A tryptophan on a helix marks this site on a DUF1491 domain-containing protein from Rhodospirillales. Beside the helix lies the target's N-terminal loop, and the binder, a nanobody, reaches both with its three variable loops, CDR1 to CDR3. All structures and binding outcomes here are computed predictions, and none comes from an assay.

Target: MKTIRIKTEIWIKAHLRVCDRNLLPAVIRRRGDPDAGSILIKLDRLDGTCVILTRCQTVDGEQAWVKAFGELTSLDIDGEAYIAKQIALDPDIWLLEIEDPNAKYEIDGVLI

Starting nanobody: DVQLVESGGGLVQAGGSLRVSCAASGRTFGILVMGWFRQAPGKEREFVAAIIAIDGETYYADSVKGRFTISRDSAKNTVYLQMNSLKPEDTAVYYCAAEDVSNRGIINDPSSYQYWGQGTQVTVSS

In silico complex, binder last:
Amino acid sequence: MKTIRIKTEIWIKAHLRVCDRNLLPAVIRRRGDPDAGSILIKLDRLDGTCVILTRCQTVDGEQAWVKAFGELTSLDIDGEAYIAKQIALDPDIWLLEIEDPNAKYEIDGVLI
Amino acid sequence: DVQLVESGGGLVQAGGSLRVSCAASGRTFGILVMGWFRQAPGKEREFVAAIIAIDGETYYADSVKGRFTISRDSAKNTVYLQMNSLKPEDTAVYYCAAEDVSNRGIINDPSSYQYWGQGTQVTVSS
């Protein structure tokens, strides 16, 4: 049996519903490839800083999340520059933005 | 914090039909995929069918395609597996499984599923 992976668009829709239930305003800023597009998540602290999460794959083929700036928040301008570079490198990438001023957002899955 | 309860298993003659059900309760709002796996004695648990909670898209193992139909009643958080044209090789314990919002996203891999039911026996006599 070949591996059957859930479509990226479906994951995005499910995640938006979870954010809504947790009272975290979330929007799709950019649509990517619906089947297999990569995902960027910007967590906006609403104070001029943000956290950027990107989705990666482990050596075992599992999906994981990485903070693009390590354990540090970044200035919004630096986060946006990073996002623009990633979109230029991978035009199929999705961008999801979540307002998280109180750092309550918890990514579902493995965080490296 | 999600409970899955199967029902509807039993004994049926080859060529017959049977419908099994799986009711989900508890914290179900995050469930993304519900599916069925089966395990015959001495064999590994294998994928049978799955349905995506959000849009109802369905997936089937090649061995059951055209004979089995998975469906979902979203109002009851219940999935059904309608099994037609049953064969003796369909004899197994059928397990309901659910995957919440996780990064794995591999529909036909049992290790992707966090929640499992107790199983219901389906026996197909020749």

Numbering runs sequentially along each chain, not by an antibody scheme. Each trial mutates the template, the best nanobody so far, which changes only when a variant beats it.

## Trial 1: Across the three loops

Binder Phe29 (CDR1) rests on target Arg21, and Glu57 (CDR2) forms a salt bridge with target Lys7. In CDR3, Asp100 has no steady partner, while Asn103 hydrogen-bonds to target Arg55 and touches Gln63 and Gly109. Do Phe29Tyr, Glu57Ser, Asp100Arg and Asn103Thr together raise, lower or preserve binding?

Result: They preserve predicted binding. Tyr29 adds target Val18, Arg100 grazes target Asp108, and Thr103 hydrogen-bonds to target Gln63's backbone. Ser57 loses the salt bridge, so gains and losses may cancel.

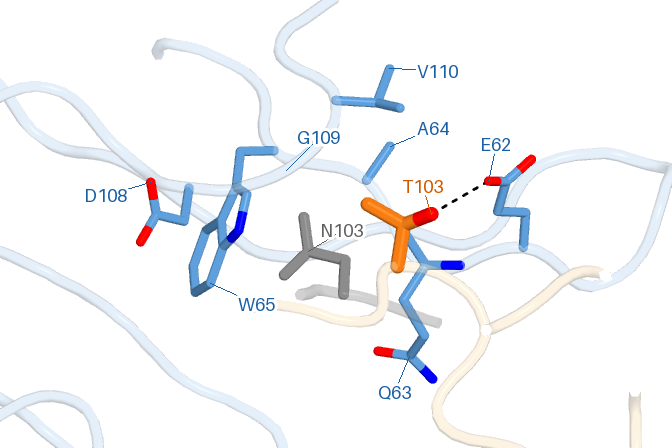
Asn103Thr near target Gln63 and Gly109, with the old side chain gray, the new orange and target residues blue. These views use one predicted model apiece and draw its polar contacts as dashes; a bond that most other predictions lack is treated as absent in the text.

## Trial 2: CDR1 and mid-CDR3

Binder Phe29 contacts target Arg21. Arg104 pairs with target Glu62, Gly105 makes a backbone hydrogen bond with target Ile6, and Ile106 lies against target Thr3 and Arg5. Does combining Phe29Ala, Arg104Asp, Gly105Glu and Ile106Met tend to improve or spoil binding?

Result: It spoils predicted binding badly, leaving no reliable pose. New acids near target Glu62 may be repelled, though no mutation is isolated.

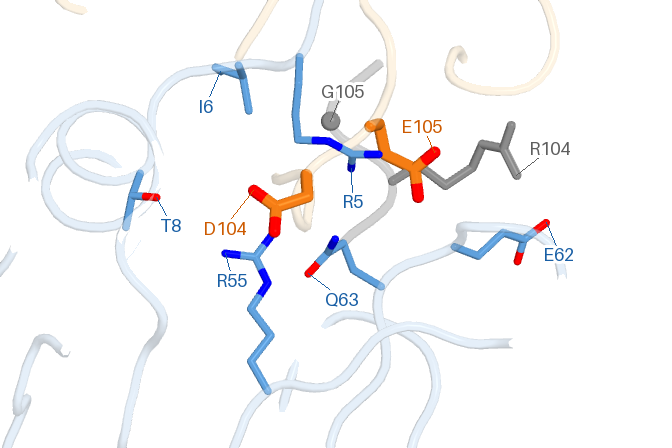
Arg104Asp and Gly105Glu, overlaid on the template's pose, near target Arg5, Ile6 and Glu62.

## Trial 3: Position 29

Binder Phe29 leans on target Arg21. Does Phe29Trp retain, exceed or fall short of the template's binding?

Result: It retains it, by prediction. Trp29 keeps that contact and adds a backbone hydrogen bond with target Arg17, while binder Ile52 leaves target Ile6. There seems to be room for a larger ring.

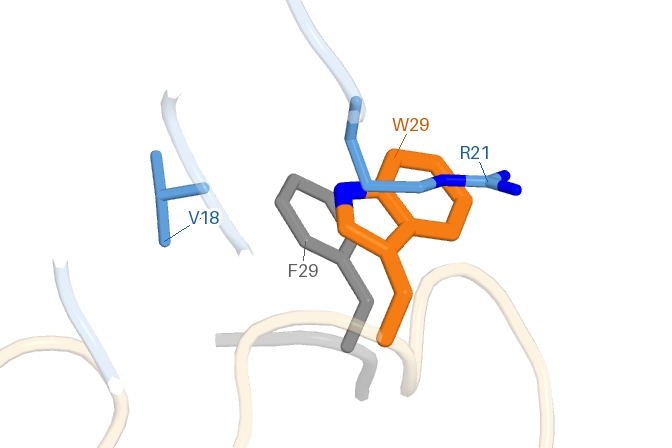
Phe29Trp beside target Val18 and Arg21.

## Trial 4: Position 54

Binder Ile54, in CDR2, meets the target helix at Lys13, Ala14 and Arg17. Does Ile54Leu raise, lower or preserve binding?

Result: Predicted binding is preserved. Leu54 loses target Ala14 but keeps the others, while binder Val101 gains target Ile6 and Ile10. Either branched hydrocarbon apparently suits the long stems of lysine and arginine.

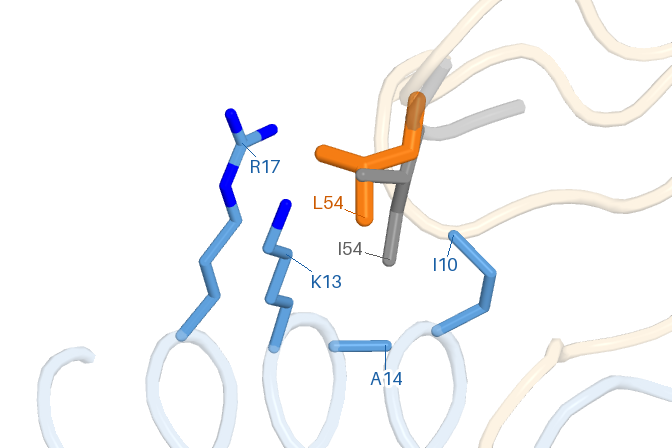
Ile54Leu against target Lys13, Ala14 and Arg17.

## Trial 5: A hydroxyl in CDR1

Binder Phe29 sits against target Arg21. Does Phe29Tyr alone tend to improve or spoil binding?

Result: It seems to do neither in the model. Tyr29 keeps the contact, and its hydroxyl finds no partner. Binder Arg104 loses its salt bridge to target Glu62, suggesting that pairing is dispensable.

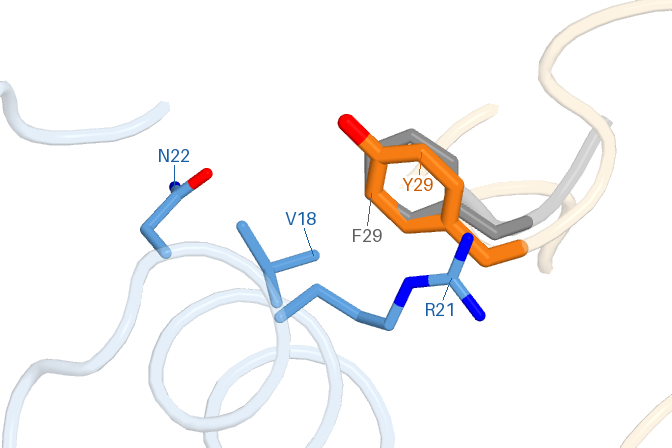
Phe29Tyr near target Val18, Arg21 and Asn22.

## Trial 6: Position 102

Binder Ser102, in CDR3, hydrogen-bonds through its backbone to target Trp11. Does Ser102Ala retain, exceed or fall short of the template's binding?

Result: It is predicted to retain it. Ala102 gives up that bond and settles against target Asp108, perhaps an even trade.

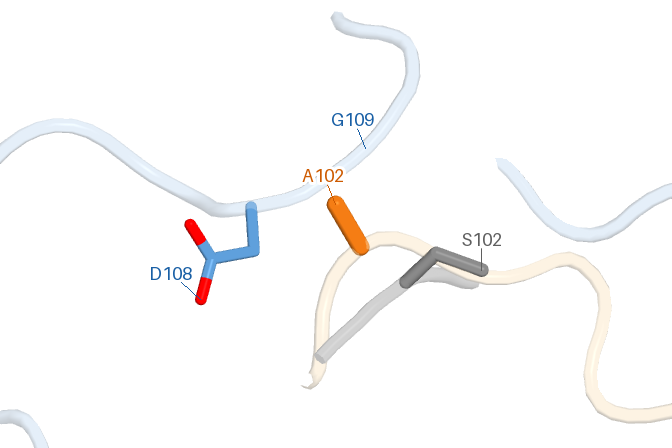
Ser102Ala beside target Asp108 and Gly109.

## Trial 7: Positions 103 and 104

Binder Asn103 contacts target Arg55, Gln63 and Gly109, while Arg104 engages target Arg5 and Glu62. Do Asn103Ser and Arg104Asn raise, lower or preserve binding?

Result: They raise predicted binding, and this variant becomes the template. Ser103 has no steady partner, and Asn104 keeps only the backbone bond to target Arg5. However, binder Leu32 now touches target Trp11, and Val101 takes over Ser102's hydrogen bond to it. Smaller side chains may let the loop seat better, though neither mutation can be credited alone.

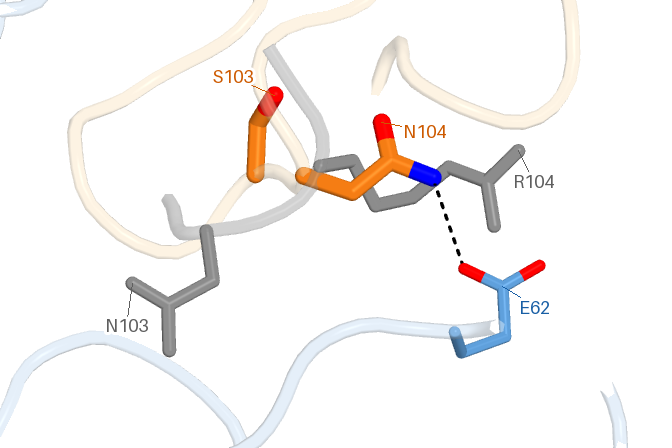
Asn103Ser and Arg104Asn near target Glu62, with the old binder overlaid on the new pose.

## Trial 8: Two isoleucines

Binder Ile54 touches target Lys13 and Ala14, and Ile106 touches target Thr3 and Arg5. Does pairing Ile54Leu with Ile106Asp tend to improve or spoil binding?

Result: Neither, by prediction. Leu54 swaps target Ala14 for Arg17. Asp106 keeps target Thr3 and forms a salt bridge with Arg5, which may compensate for lost hydrophobic packing.

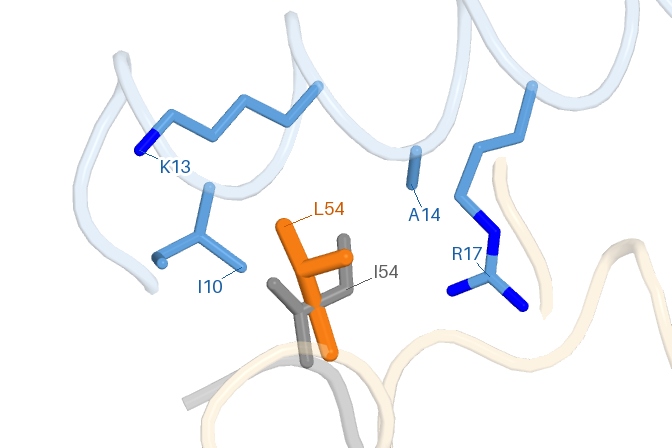
Ile54Leu near target Ile10, Lys13, Ala14 and Arg17.

## Trial 9: The flanks of CDR2

Binder Ile52 contacts target Ile6 and Ile10, and Tyr59 covers target Ile4. Does the variant with Ile52Gln and Tyr59Ala retain, exceed or fall short of the template's binding?

Result: It falls short in the prediction, and its placement is uncertain. A polar amide and a missing ring probably cover these hydrophobic residues poorly.

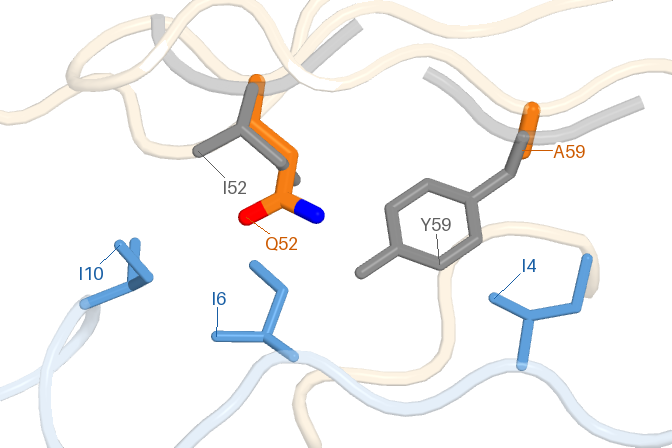
Ile52Gln and Tyr59Ala near target Ile4, Ile6 and Ile10.

## Trial 10: CDR2 with CDR3

Binder Ile52 meets target Ile6 and Ile10, and Glu57 pairs with target Lys7. Ser102 brushes target Asp108 and Gly109, and Ile106 contacts target Thr3 and Arg5. Do Ile52Ser, Glu57Tyr, Ser102Ile and Ile106Val raise, lower or preserve binding?

Result: They lower predicted binding sharply, with no dependable pose. A polar residue at 52 is again a suspect, but the other mutations could contribute.

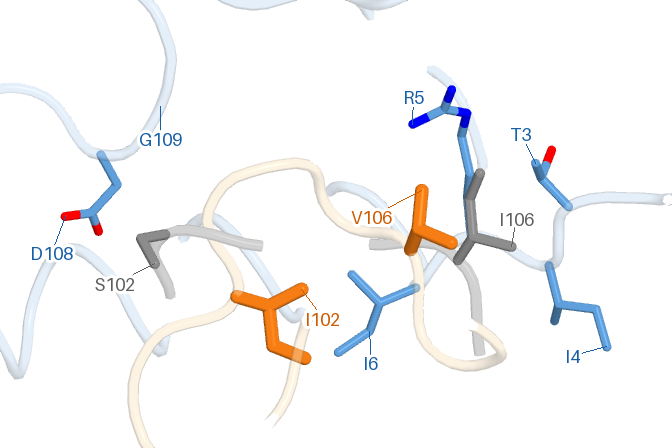
Ile106Val and Ser102Ile near target Thr3, Arg5, Asp108 and Gly109.

## Trial 11: Position 55

Binder Asp55, in CDR2, lies against target Ile10. Does Asp55Met tend to improve or spoil binding?

Result: It spoils predicted binding severely, and the model cannot place the binder with confidence. The old contact does not explain this. Aspartate may shape the CDR2 turn, or its charge may suit nearby target Lys13.

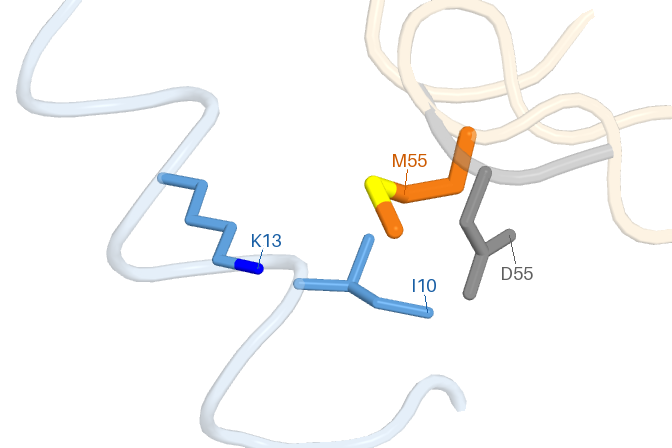
Asp55Met near target Ile10 and Lys13.

## Trial 12: The ring in CDR1

Binder Phe29 now touches target Val18 and Arg21. Does Phe29Trp retain, exceed or fall short of this template's binding?

Result: It exceeds it in the prediction and is carried forward. Trp29 keeps only target Arg21, so contacts do not explain the gain. A broad ring may suit arginine, but since this mutation was neutral in trial 3, any benefit seems to depend on context.

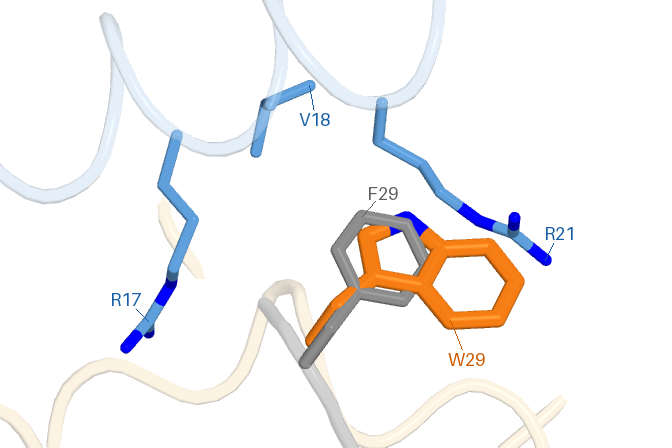
Phe29Trp near target Arg17, Val18 and Arg21.

## Trial 13: A serine in CDR3

Binder Ser102 now rests on target Asp108. Does Ser102Ala raise, lower or preserve binding?

Result: It lowers predicted binding. Ala102 keeps the same contact, leaving the drop unexplained, and the neutral outcome of trial 6 argues against a fixed need for the hydroxyl.

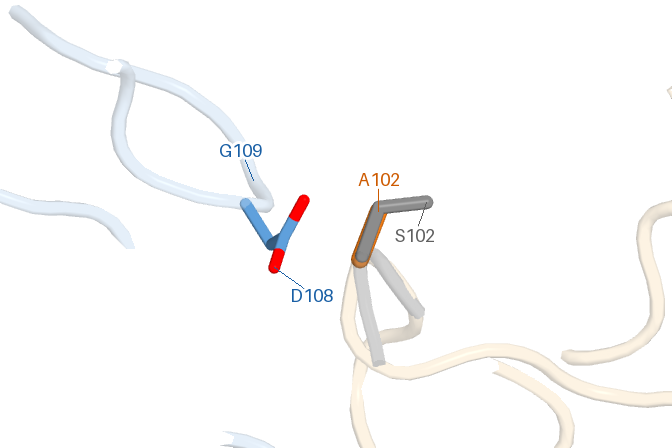
Ser102Ala next to target Asp108 and Gly109.

## Trial 14: Leu32 and late CDR3

Binder Leu32 (CDR1) contacts target Ile6, Ile10 and Trp11, while Asn104 skims target Arg5, Glu62 and Gln63. Ile107 and Asn108 hydrogen-bond to the target's N-terminal backbone, with Ile107 also covering Ile4 and Ile6. Does combining Leu32Val, Asn104Leu, Ile107Glu and Asn108Gly tend to improve or spoil binding?

Result: It spoils predicted binding heavily, and no trustworthy pose emerges. Placing a charge against isoleucines, shortening Leu32 and removing Asn108's amide are all plausible causes.

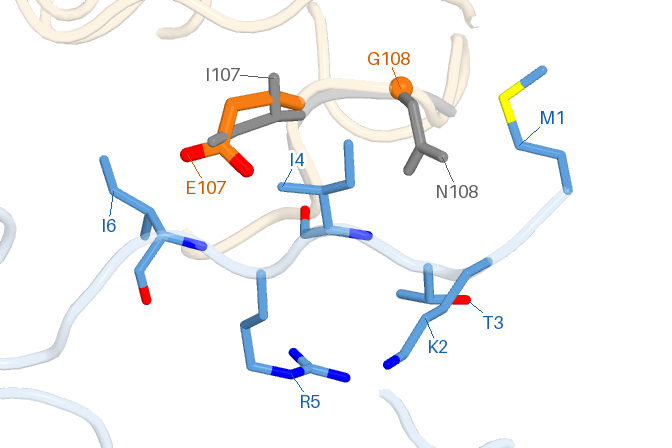
Ile107Glu and Asn108Gly, overlaid on the template's pose, along target Met1 to Ile6.

## Trial 15: Positions 100 and 102

Binder Asp100 has no steady target contact, and Ser102 touches target Asp108. Does the variant with Asp100Leu and Ser102Ala retain, exceed or fall short of the template's binding?

Result: Its predicted binding falls short. Leu100 finds no partner, Ala102 stays on target Asp108, and binder Trp29 gains target Val18. Ser102Ala alone also fell short, so leucine need not be responsible.

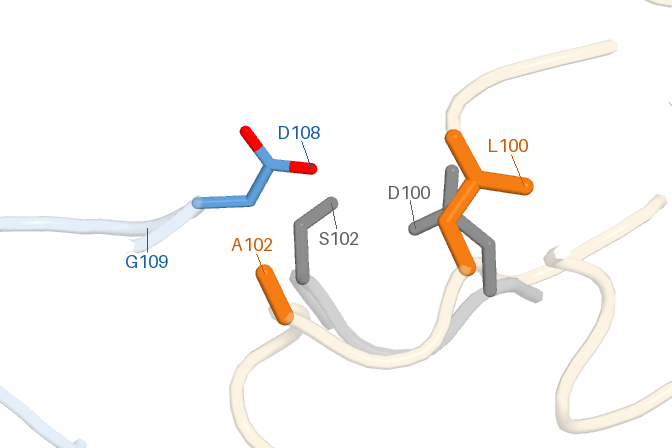
Ser102Ala and Asp100Leu near target Asp108 and Gly109.

## Trial 16: CDR1 and early CDR3

Binder Gly30 grazes target Val18, Ser102 touches target Asp108, and Glu99 and Ser103 lack steady partners. Do Gly30Ser, Glu99Leu, Ser102Ala and Ser103Gly raise, lower or preserve binding?

Result: They raise predicted binding and all enter the template. Contacts at these positions stay the same, but binder Val101 gains packing against target Trp11. A subtle reshaping of CDR3 may be responsible, though no single mutation can be credited.

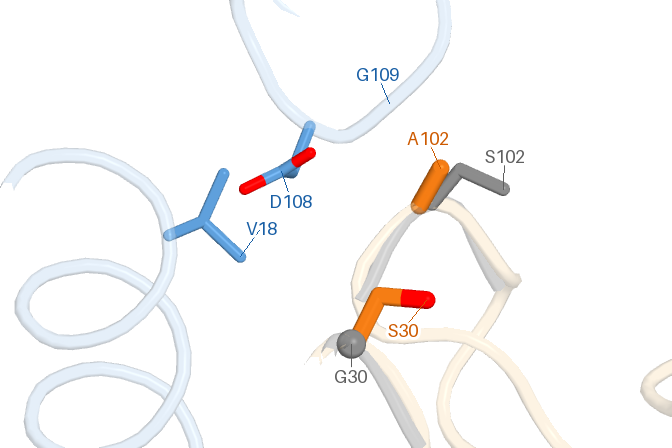
Ser102Ala and Gly30Ser near target Val18, Asp108 and Gly109.

## What the target wants

The best design carries Phe29Trp, Gly30Ser, Glu99Leu, Ser102Ala, Asn103Gly and Arg104Asn. Its modelled interface is confident, and it is predicted to bind far better than the starting nanobody.

Final nanobody: DVQLVESGGGLVQAGGSLRVSCAASGRTWSILVMGWFRQAPGKEREFVAAIIAIDGETYYADSVKGRFTISRDSAKNTVYLQMNSLKPEDTAVYYCAALDVAGNGIINDPSSYQYWGQGTQVTVSS

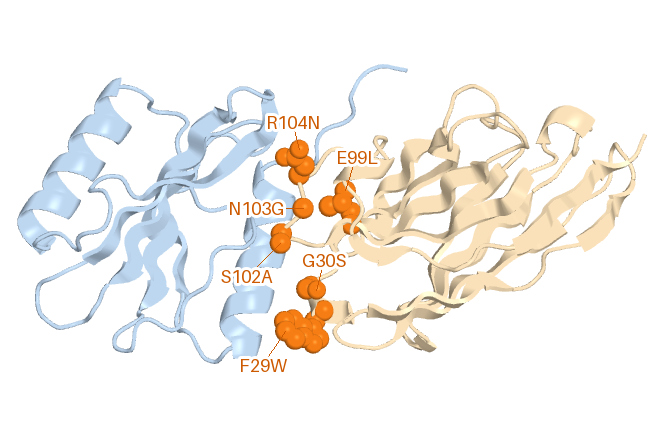
The final complex, with the target pale blue, the binder pale orange and changed side chains as orange spheres.

The predictions favor hydrophobic cover for target Ile4, Ile6, Ile10 and Trp11, supplied by binder Leu32, Ile52, Tyr59, Val101 and Ile107. Binder residues 105 to 108 run along the target's N-terminal loop, held by hydrogen bonds to its backbone.

Around this core, they favor an aromatic ring at binder position 29 against target Arg21, isoleucine or leucine at 54, aspartate at 55, and smaller, uncharged residues at 103 and 104. Position 106 appears to accept isoleucine or aspartate, while the choice between serine and alanine at 102 depends on the surrounding sequence.

The predictions disfavor methionine at 55 and, on evidence from combined mutations only, acids at 104 and 105 and polar or shortened replacements in the hydrophobic core.